Design review: a minibinder against a rubrerythrin diiron-binding domain

The target, from a Chloroflexota rubrerythrin diiron-binding domain-containing protein: MTNQVESALKALEDAKCLEQEGQDFYQRAAQRTGSETGKEVFLSLLRDEVMHQRLIQRQIDQLSSEGTWAELPESGMETCDLNEDIFPQGRQGLEKAVHADITEAEALIVAMEFETKGYDLYRREAKAATDPLARATYEFLATQERMHFDLLMANYEAMVHYGGWAG

The starting design, an 80-residue minibinder: HKSKEMIAGEERLAEVAELEKQGLIPTLDDLWGVRKKLIINIMKLALATKGKDDPTAKEILAKLHAALAETNAKIAKKQQ

Modelled complex:
């Protein structure tokens, strides 16, 4: 029991760190892009990463206090409200990082590598999980990372082939 | 002289070929993982060679695209 809880908490802490790194990356990517459509792509991913961190923290709290996994909330995982000003103040649009096509394409590739790292982590943890709620938690996160990868790929293809963002 | 992107692409192709030689039946999740890695290698090599006439890079890209198409076909078959 104690060893299994400690191992589960370690994996969840690793997952939390990964989601926090994603938030940092997407926040900076949104600030650097000159395209409004591109900014919204990164902001939508940022909102999802914040939601993923909250889900992970809930599991950490539950395991720490009760020694059990929590059920996934179905309707309580609504879109994160970014009105809490996740971006640093006073820097909107002032950083002259409109090194357009190459910088944005490189950011999309880095984002896709990040989503792959997350997908690999969550898939491994889902396969190793013996608790059905643990497995469901990691399967959900793996599915989210796959969807993020596909969104990023669609935008990379639009940029390379048409010079724009797909949204 | 091969760039790091070309070397990474060749290593990816060898890895995929080795998995097929071992005769393992990949799960749908395994195939999604292979797909993601192939796409990243394609994008990195294509960006690194943008605007250049590099026949070796073009050959590697063609092989990566063929592996991707095969992976996508396997995914579609398992989703039936």
């Amino acid at each position: 029991m104690t060893n299994q809880v400690e191992s589960a908490l370690k994996a969840l802490e690793d997952a939390k760190c990964l989601e926090q790194e994603g938030q940092d990356f997407y926040q900076r990517a949104a600030q650097r892009t000159g395209s409004e459509t591109g900014k919204e792509v990164f902001l939508s991913l940022l909102r999802d990463e914040v939601m993923h961190q909250r889900l992970i923290q809930r599991q950490i709290d539950q395991l720490s206090s009760e020694g059990t996994w929590a059920e996934l909330p179905e309707s309580g995982m609504e879109t994160c409200d970014l009105n809490e000003d996740i971006f640093p103040q006073g820097r909107q649009g002032l950083e002259k990082a409109v090194h357009a096509d190459i910088t944005e394409a490189e950011a999309l590739i880095v984002a896709m590598e990040f989503e792959t790292k997350g997908y690999d982590l969550y898939r491994r943890e889902a396969k190793a999980a013996t608790d059905p709620l643990a497995r469901a938690t990691y399967e959900f996160l793996a599915t989210q990372e796959r969807m993020h990868f596909d969104l990023l790929m669609a935008n990379y293809e639009a940029m390379v082939h048409y010079g724009g963002w797909a949204g | 002289h091969k760039s790091k992107e070309m070397i990474a692409g060749e290593e990816r192709l060898a890895e995929v070929a080795e998995l097929e030689k071992q005769g393992l039946i990949p799960t749908l999740d395994d195939l999604w993982g292979v797909r993601k890695k192939l796409i990243i290698n394609i994008m990195k090599l294509a960006l690194a060679t943008k605007g250049k006439d590099d026949p070796t890079a073009k050959e590697i890209l063609a092989k990566l695209h063929a592996a991707l198409a095969e992976t996508n076909a396997k995914i579609a078959k398992k989703q039936q």

The site is a helical face of the target. I109, M112, F149, M153 and Y156 form a largely nonpolar patch, with T116 and Y119 alongside. Around it lie the acidic E106, E113, D120, D150 and E157 and the basic R123, K127 and R146. The starting design lays its second helix across this face. Binder residues I39, I40 and M43 cover the patch, W32, K36 and L47 pack to either side, and D30, R35 and K44 form salt bridges with target R123, D150 and E113, respectively.

All structures and binding effects described here are computed predictions, not experimental findings. Each variant is built on and compared with the template, meaning the best design up to that point. Changes always refer to the binder, and any residue numbered above 80 belongs to the target.

1. The change modeled here is M43H, and it appears to impair binding. In the template, M43 extends from the second helix onto target I109, M112 and Y156. Histidine replaces a flexible, nonpolar chain with a short, polar ring, which may be costly to bury among these residues. The variant has no reliable pose against which to check that inference, and the template keeps M43.

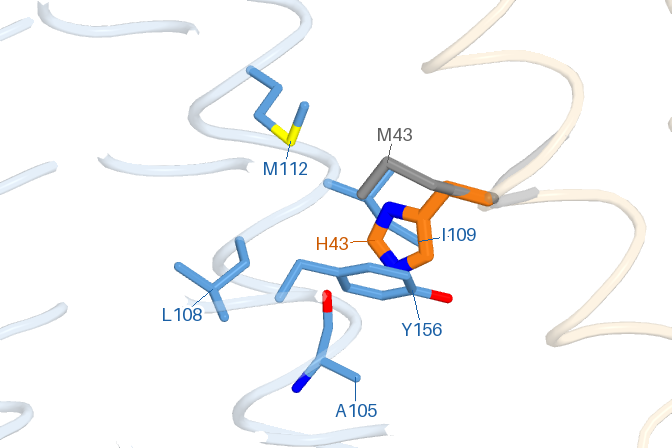
M43H near target I109, M112 and Y156, with the variant laid onto the earlier pose; in the close-ups the old side chain is gray, the new one orange and target residues blue. The close-ups each come from a single predicted structure, whose polar contacts are dashed; only those that persist from model to model count as bonds in the text.

2. In the M43L variant, the predicted interaction is about as strong as before. Leucine retains the contacts with target I109, M112 and Y156 and also touches M153. One nonpolar side chain of similar size seems able to stand in for another in this pose, but the added contact brings no clear benefit, so the template is unchanged.

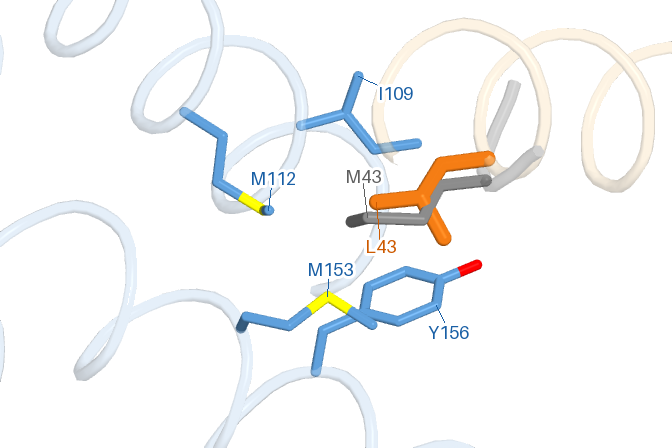
M43L with target I109, M112, M153 and Y156.

3. The model suggests that R35F enhances recognition of the target. The second helix loses its salt bridge from R35 to target D150, and the phenylalanine makes no lasting contact of its own. However, the pose shifts: binder W32 now packs against target Y119 and F149, and binder D29 pairs with R146. The gain probably comes from this reseating of the helix, since nothing F35 touches accounts for it. R35F is carried into the template.

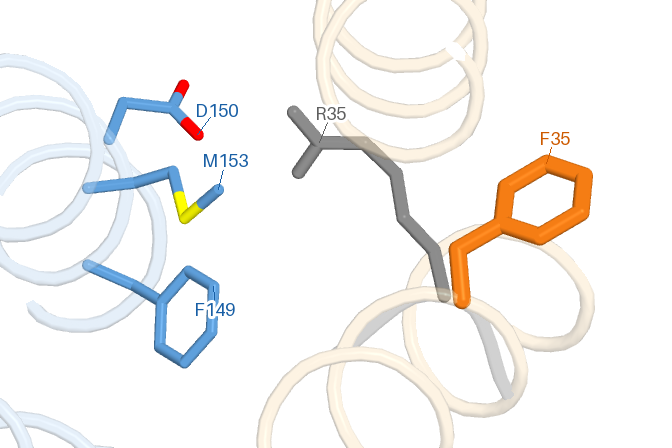
R35F with target F149, D150 and M153.

4. With K58A, the model points to impaired binding. K58 lies on the third helix, where in the template it rests against target V160 and H161 and hydrogen bonds to the V160 backbone. Alanine has neither the reach nor the amino group for these contacts, and the variant cannot be placed with confidence. The lysine plausibly helps secure this edge of the interface, and it stays.

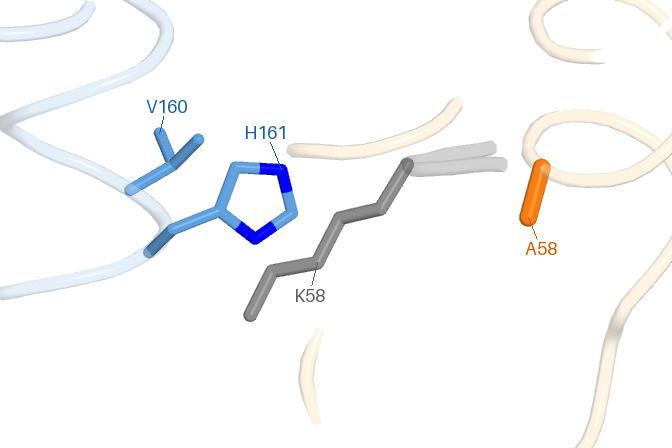
K58A with target V160 and H161.

5. In the H65N variant, the predicted interaction is greatly weakened. H65, also on the third helix, packs against target M153, A154 and E157 and forms a hydrogen bond with E157. Asparagine can hydrogen bond too, but it is smaller and lacks the flat ring. No dependable pose emerges, which suggests that polarity alone is insufficient and that the ring's shape and reach matter. H65 is retained.

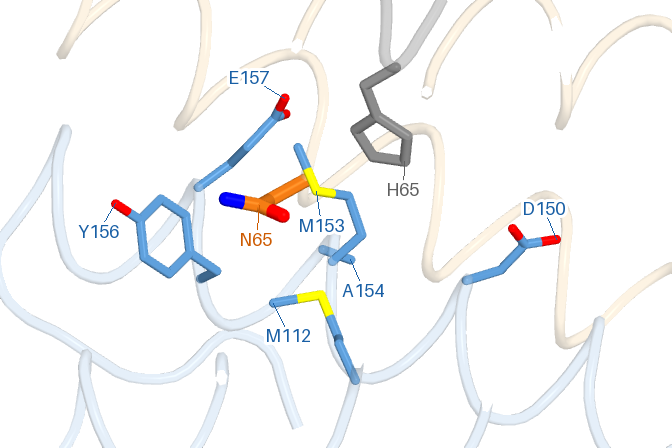
H65N near target M153, A154 and E157, with the variant laid onto the earlier pose.

6. The model suggests that L68F hinders recognition of the target. L68 reaches from the third helix to target F149. Phenylalanine would offer that ring an aromatic partner, yet the placement of the variant is uncertain. A likely reading is that leucine already fits the available space and a larger, stiffer group does not. The template keeps L68.

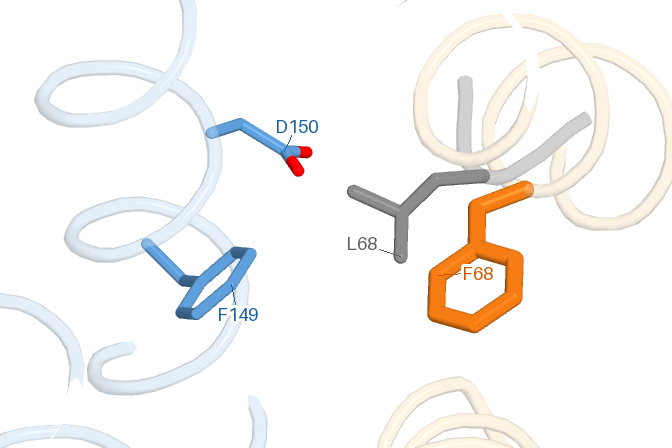
L68F near target F149 and D150, with the variant laid onto the earlier pose.

7. M43L is modeled again, now on the template carrying F35, and it appears to impair binding. Here M43 already touches target M153 as well as I109, M112 and Y156, and the leucine version yields no trustworthy pose. The shifted helix may accommodate a short, branched side chain less readily, although the contacts do not establish this. A change that is neutral in one background can evidently cost something in another. M43 stays.

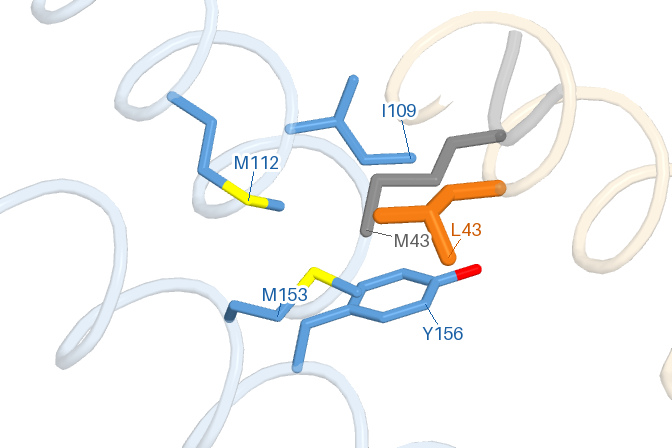
M43L in the F35 background, with target I109, M112, M153 and Y156.

8. In the W32H/L61Y/L68K variant, the predicted interaction is much weaker, and the model settles on no clear pose. In the template, W32 on the second helix lies against target Y119, R146 and F149. On the third helix, L61 only grazes M153, Y156 and E157, while L68 contacts F149. The changes shrink a broad aromatic surface, add bulk at position 61 and put a charge beside a nonpolar ring. Any of them could be responsible, and none is kept.

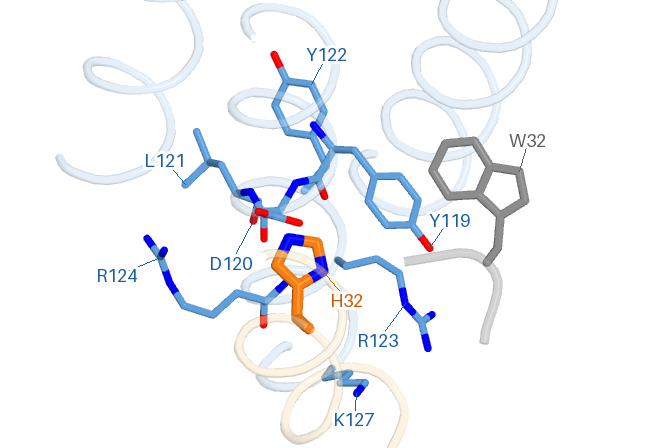
W32H near target Y119, D120 and R123, with the variant laid onto the earlier pose.

9. The model suggests that T27S/L68A/N72F severely hinders recognition of the target. T27 is a loop residue in marginal contact with target R123. L68A shortens the side chain that meets F149, and N72F removes a third-helix amide that hydrogen bonds to R146 and D150, leaving a nonpolar ring facing those charges. The two helix changes look the likelier causes, but they are not separated here and the variant's pose is unresolved. The template stands.

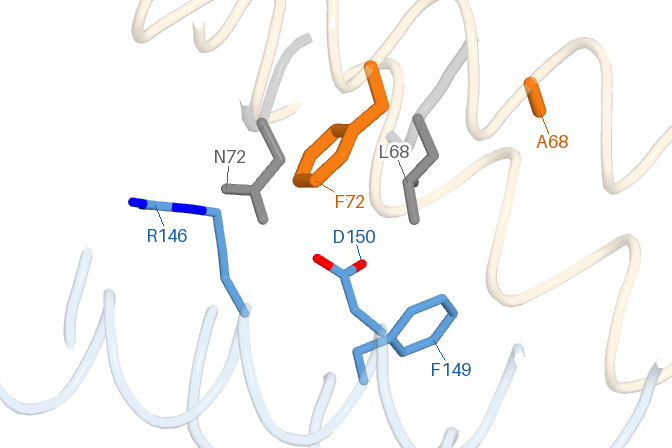
N72F and L68A near target R146, F149 and D150, with the variant laid onto the earlier pose.

10. The next change modeled is M43Y, and it appears to enhance binding. Tyrosine keeps the methionine's contacts with target I109, M112, M153 and Y156, then extends to E157 and hydrogen bonds with it. Its advantage may be a ring large enough to cover the patch, tipped with a hydroxyl that can reach the acidic rim. The smaller histidine and leucine do not offer that combination. Elsewhere, binder K37, L47 and L68 gain packing against T116, A105 and M153, respectively, while K52 loses contact with V160, K58 with H161, and N72 gives up its hydrogen bond to R146. Y43 joins F35 in the template.

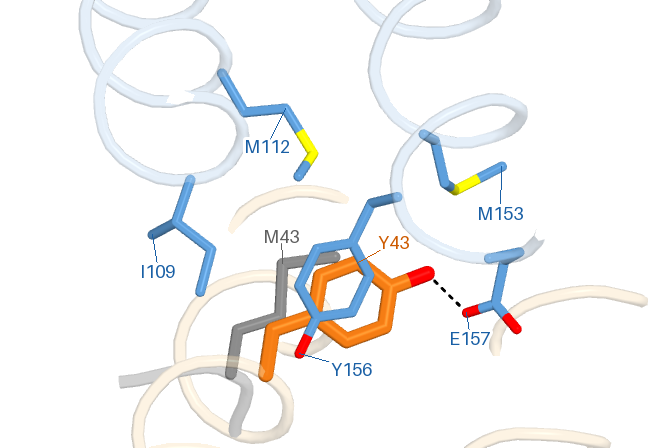
M43Y with target I109, M112, M153, Y156 and E157.

11. In the I40G variant, the predicted interaction is sharply weakened. I40 sits in the middle of the second helix's binding face, against target M112, E113 and F149. Glycine removes that packing entirely and also tends to destabilize a helix. Either effect could explain why no convincing pose is found. The template keeps I40.

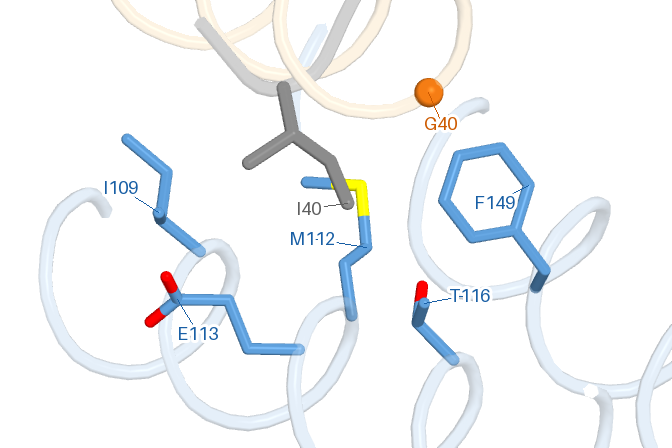
I40G near target M112, E113 and F149, with the variant laid onto the earlier pose.

12. The model suggests that G33A/F35R/K36M greatly enhances recognition of the target. All three changes lie on the second helix. Where G33 scarcely meets target Y119, alanine packs against Y119 and R123, and it should also favor the helical shape. Arginine returns to position 35 and restores the salt bridge with D150. M36 gives up the lysine's salt bridge with D120 but keeps its packing on T116, Y119 and F149 and adds R146, an environment that plausibly suits an uncharged chain.

Nearby, binder I39 gains contact with F149, K37 comes close to the like-charged R123, and D29 loses its salt bridges with R123 and R146. No single change can be credited, and the result does not show that arginine alone would outperform phenylalanine. All three are carried forward with Y43.

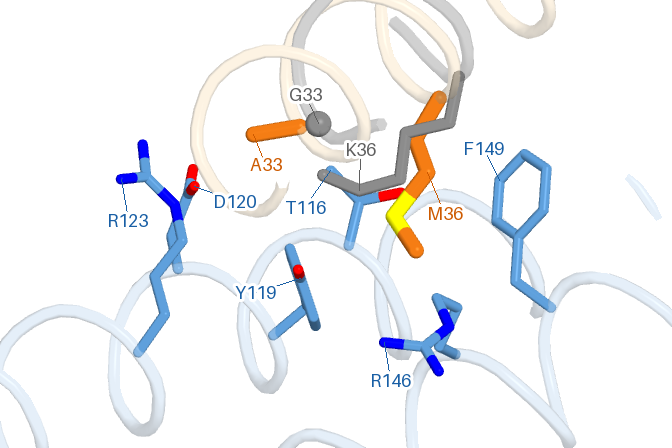
K36M and G33A with target T116, Y119, D120, R123, R146 and F149.

13. When D30F/R35W/Y43R is modeled, it appears to impair binding severely. The template's D30 pairs with target R123 and K127, and its R35 with D150, whereas neither aromatic replacement finds a stable contact. The binder adopts a different pose, in which R43 leaves the nonpolar patch to hydrogen bond with target S44 and form a salt bridge with target D48. Losing the tyrosine together with charge pairs along the same helix probably undoes the original fit, though the shares cannot be assigned. The changes are discarded.

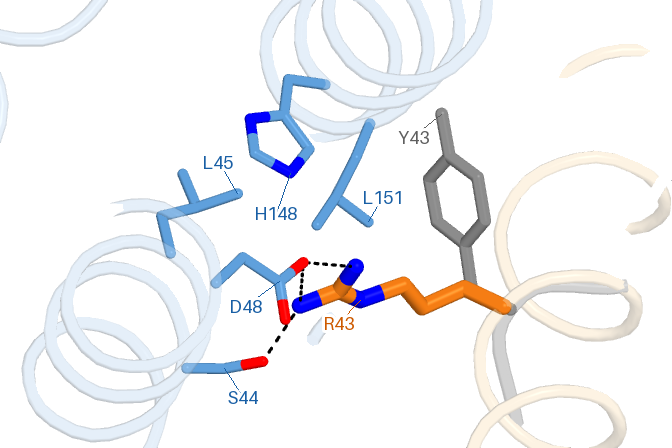
Y43R near target S44 and D48, with the old binder laid onto the new pose.

14. In the D30L variant, the predicted interaction is essentially preserved. Leucine cannot form the salt bridges with target R123 and K127, and it only brushes R123. The neighboring binder D29 takes over both, at the cost of a hydrogen bond to Y119. This handover may explain the tolerance: the basic patch still has an acidic partner. With no clear gain, the template keeps D30.

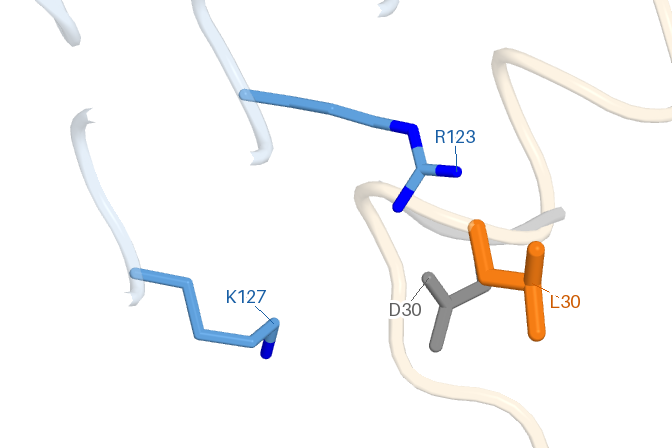
D30L with target R123 and K127.

15. The model suggests that K37H hinders recognition of the target. K37, on the second helix, packs against target T116 and forms a salt bridge with D120, though it lies close to the positive R123. Histidine keeps the packing but makes only a hydrogen bond to D120. Binder R12 now pairs with D120 and itself approaches R123, while binder E5 comes near the like-charged E113. The lysine's salt bridge seems worth its awkward neighbor, and K37 stays.

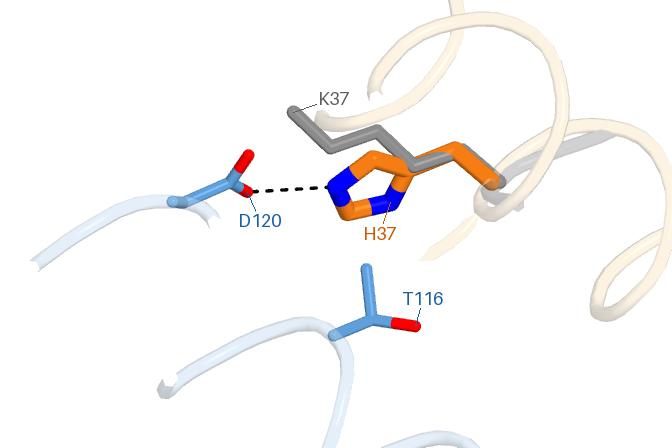
K37H with target T116 and D120.

16. The change modeled here is I40D, and it appears to impair binding greatly. Aspartate would put a short, negative side chain where I40 packs against target M112 and F149, right beside the acidic E113. No credible pose results. Burial of the charge and repulsion may both contribute, but what aspartate shares with glycine is the loss of nonpolar bulk and a poorer fit to a helix. I40 is retained.

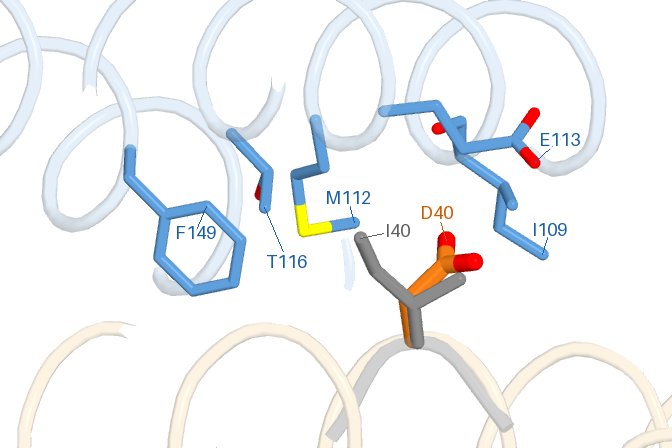
I40D near target M112, E113 and F149, with the variant laid onto the earlier pose.

The best design overall is variant 12. It differs from the start by G33A/K36M/M43Y, since position 35 has returned to arginine. Its predicted binding is far better than that of the starting design, and its interface is modeled with confidence.

The final sequence: HKSKEMIAGEERLAEVAELEKQGLIPTLDDLWAVRMKLIINIYKLALATKGKDDPTAKEILAKLHAALAETNAKIAKKQQ

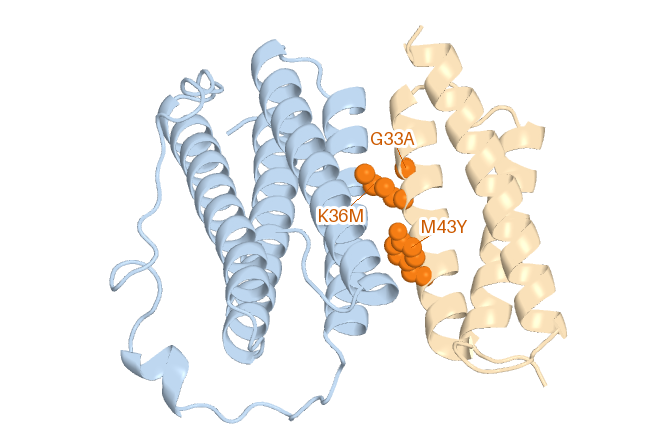
The final complex, with the target pale blue, the binder pale orange and side chains that differ from the start shown as orange spheres.

The predictions favor a helix that covers the target's nonpolar patch and meets the surrounding charges with polar groups. At its center, binder position 40 calls for nonpolar bulk such as isoleucine against M112 and F149, supported by I39. Position 43 does best with tyrosine, which spans the patch and reaches E157. Toward Y119, the favored arrangement is W32 with a small A33 and an uncharged M36, although their separate contributions are untested.

At the rim, the models favor lysine at binder position 37 for D120 and retain an acid at 29 or 30 for R123 and K127. R35 pairs with D150 and K44 with E113, though the R35 bridge is dispensable in the starting background. On the third helix, H65 appears especially important, and K58 and L68 are each preferred to the single replacement tried alone, all judged before Y43 is introduced.

The predictions argue against glycine or aspartate at 40, histidine at 37 or 43, trimming K58 or H65, and phenylalanine at 68. Leucine at 43 is at best neutral, and its effect, like that of any conservative change, is worth checking again whenever the pose shifts.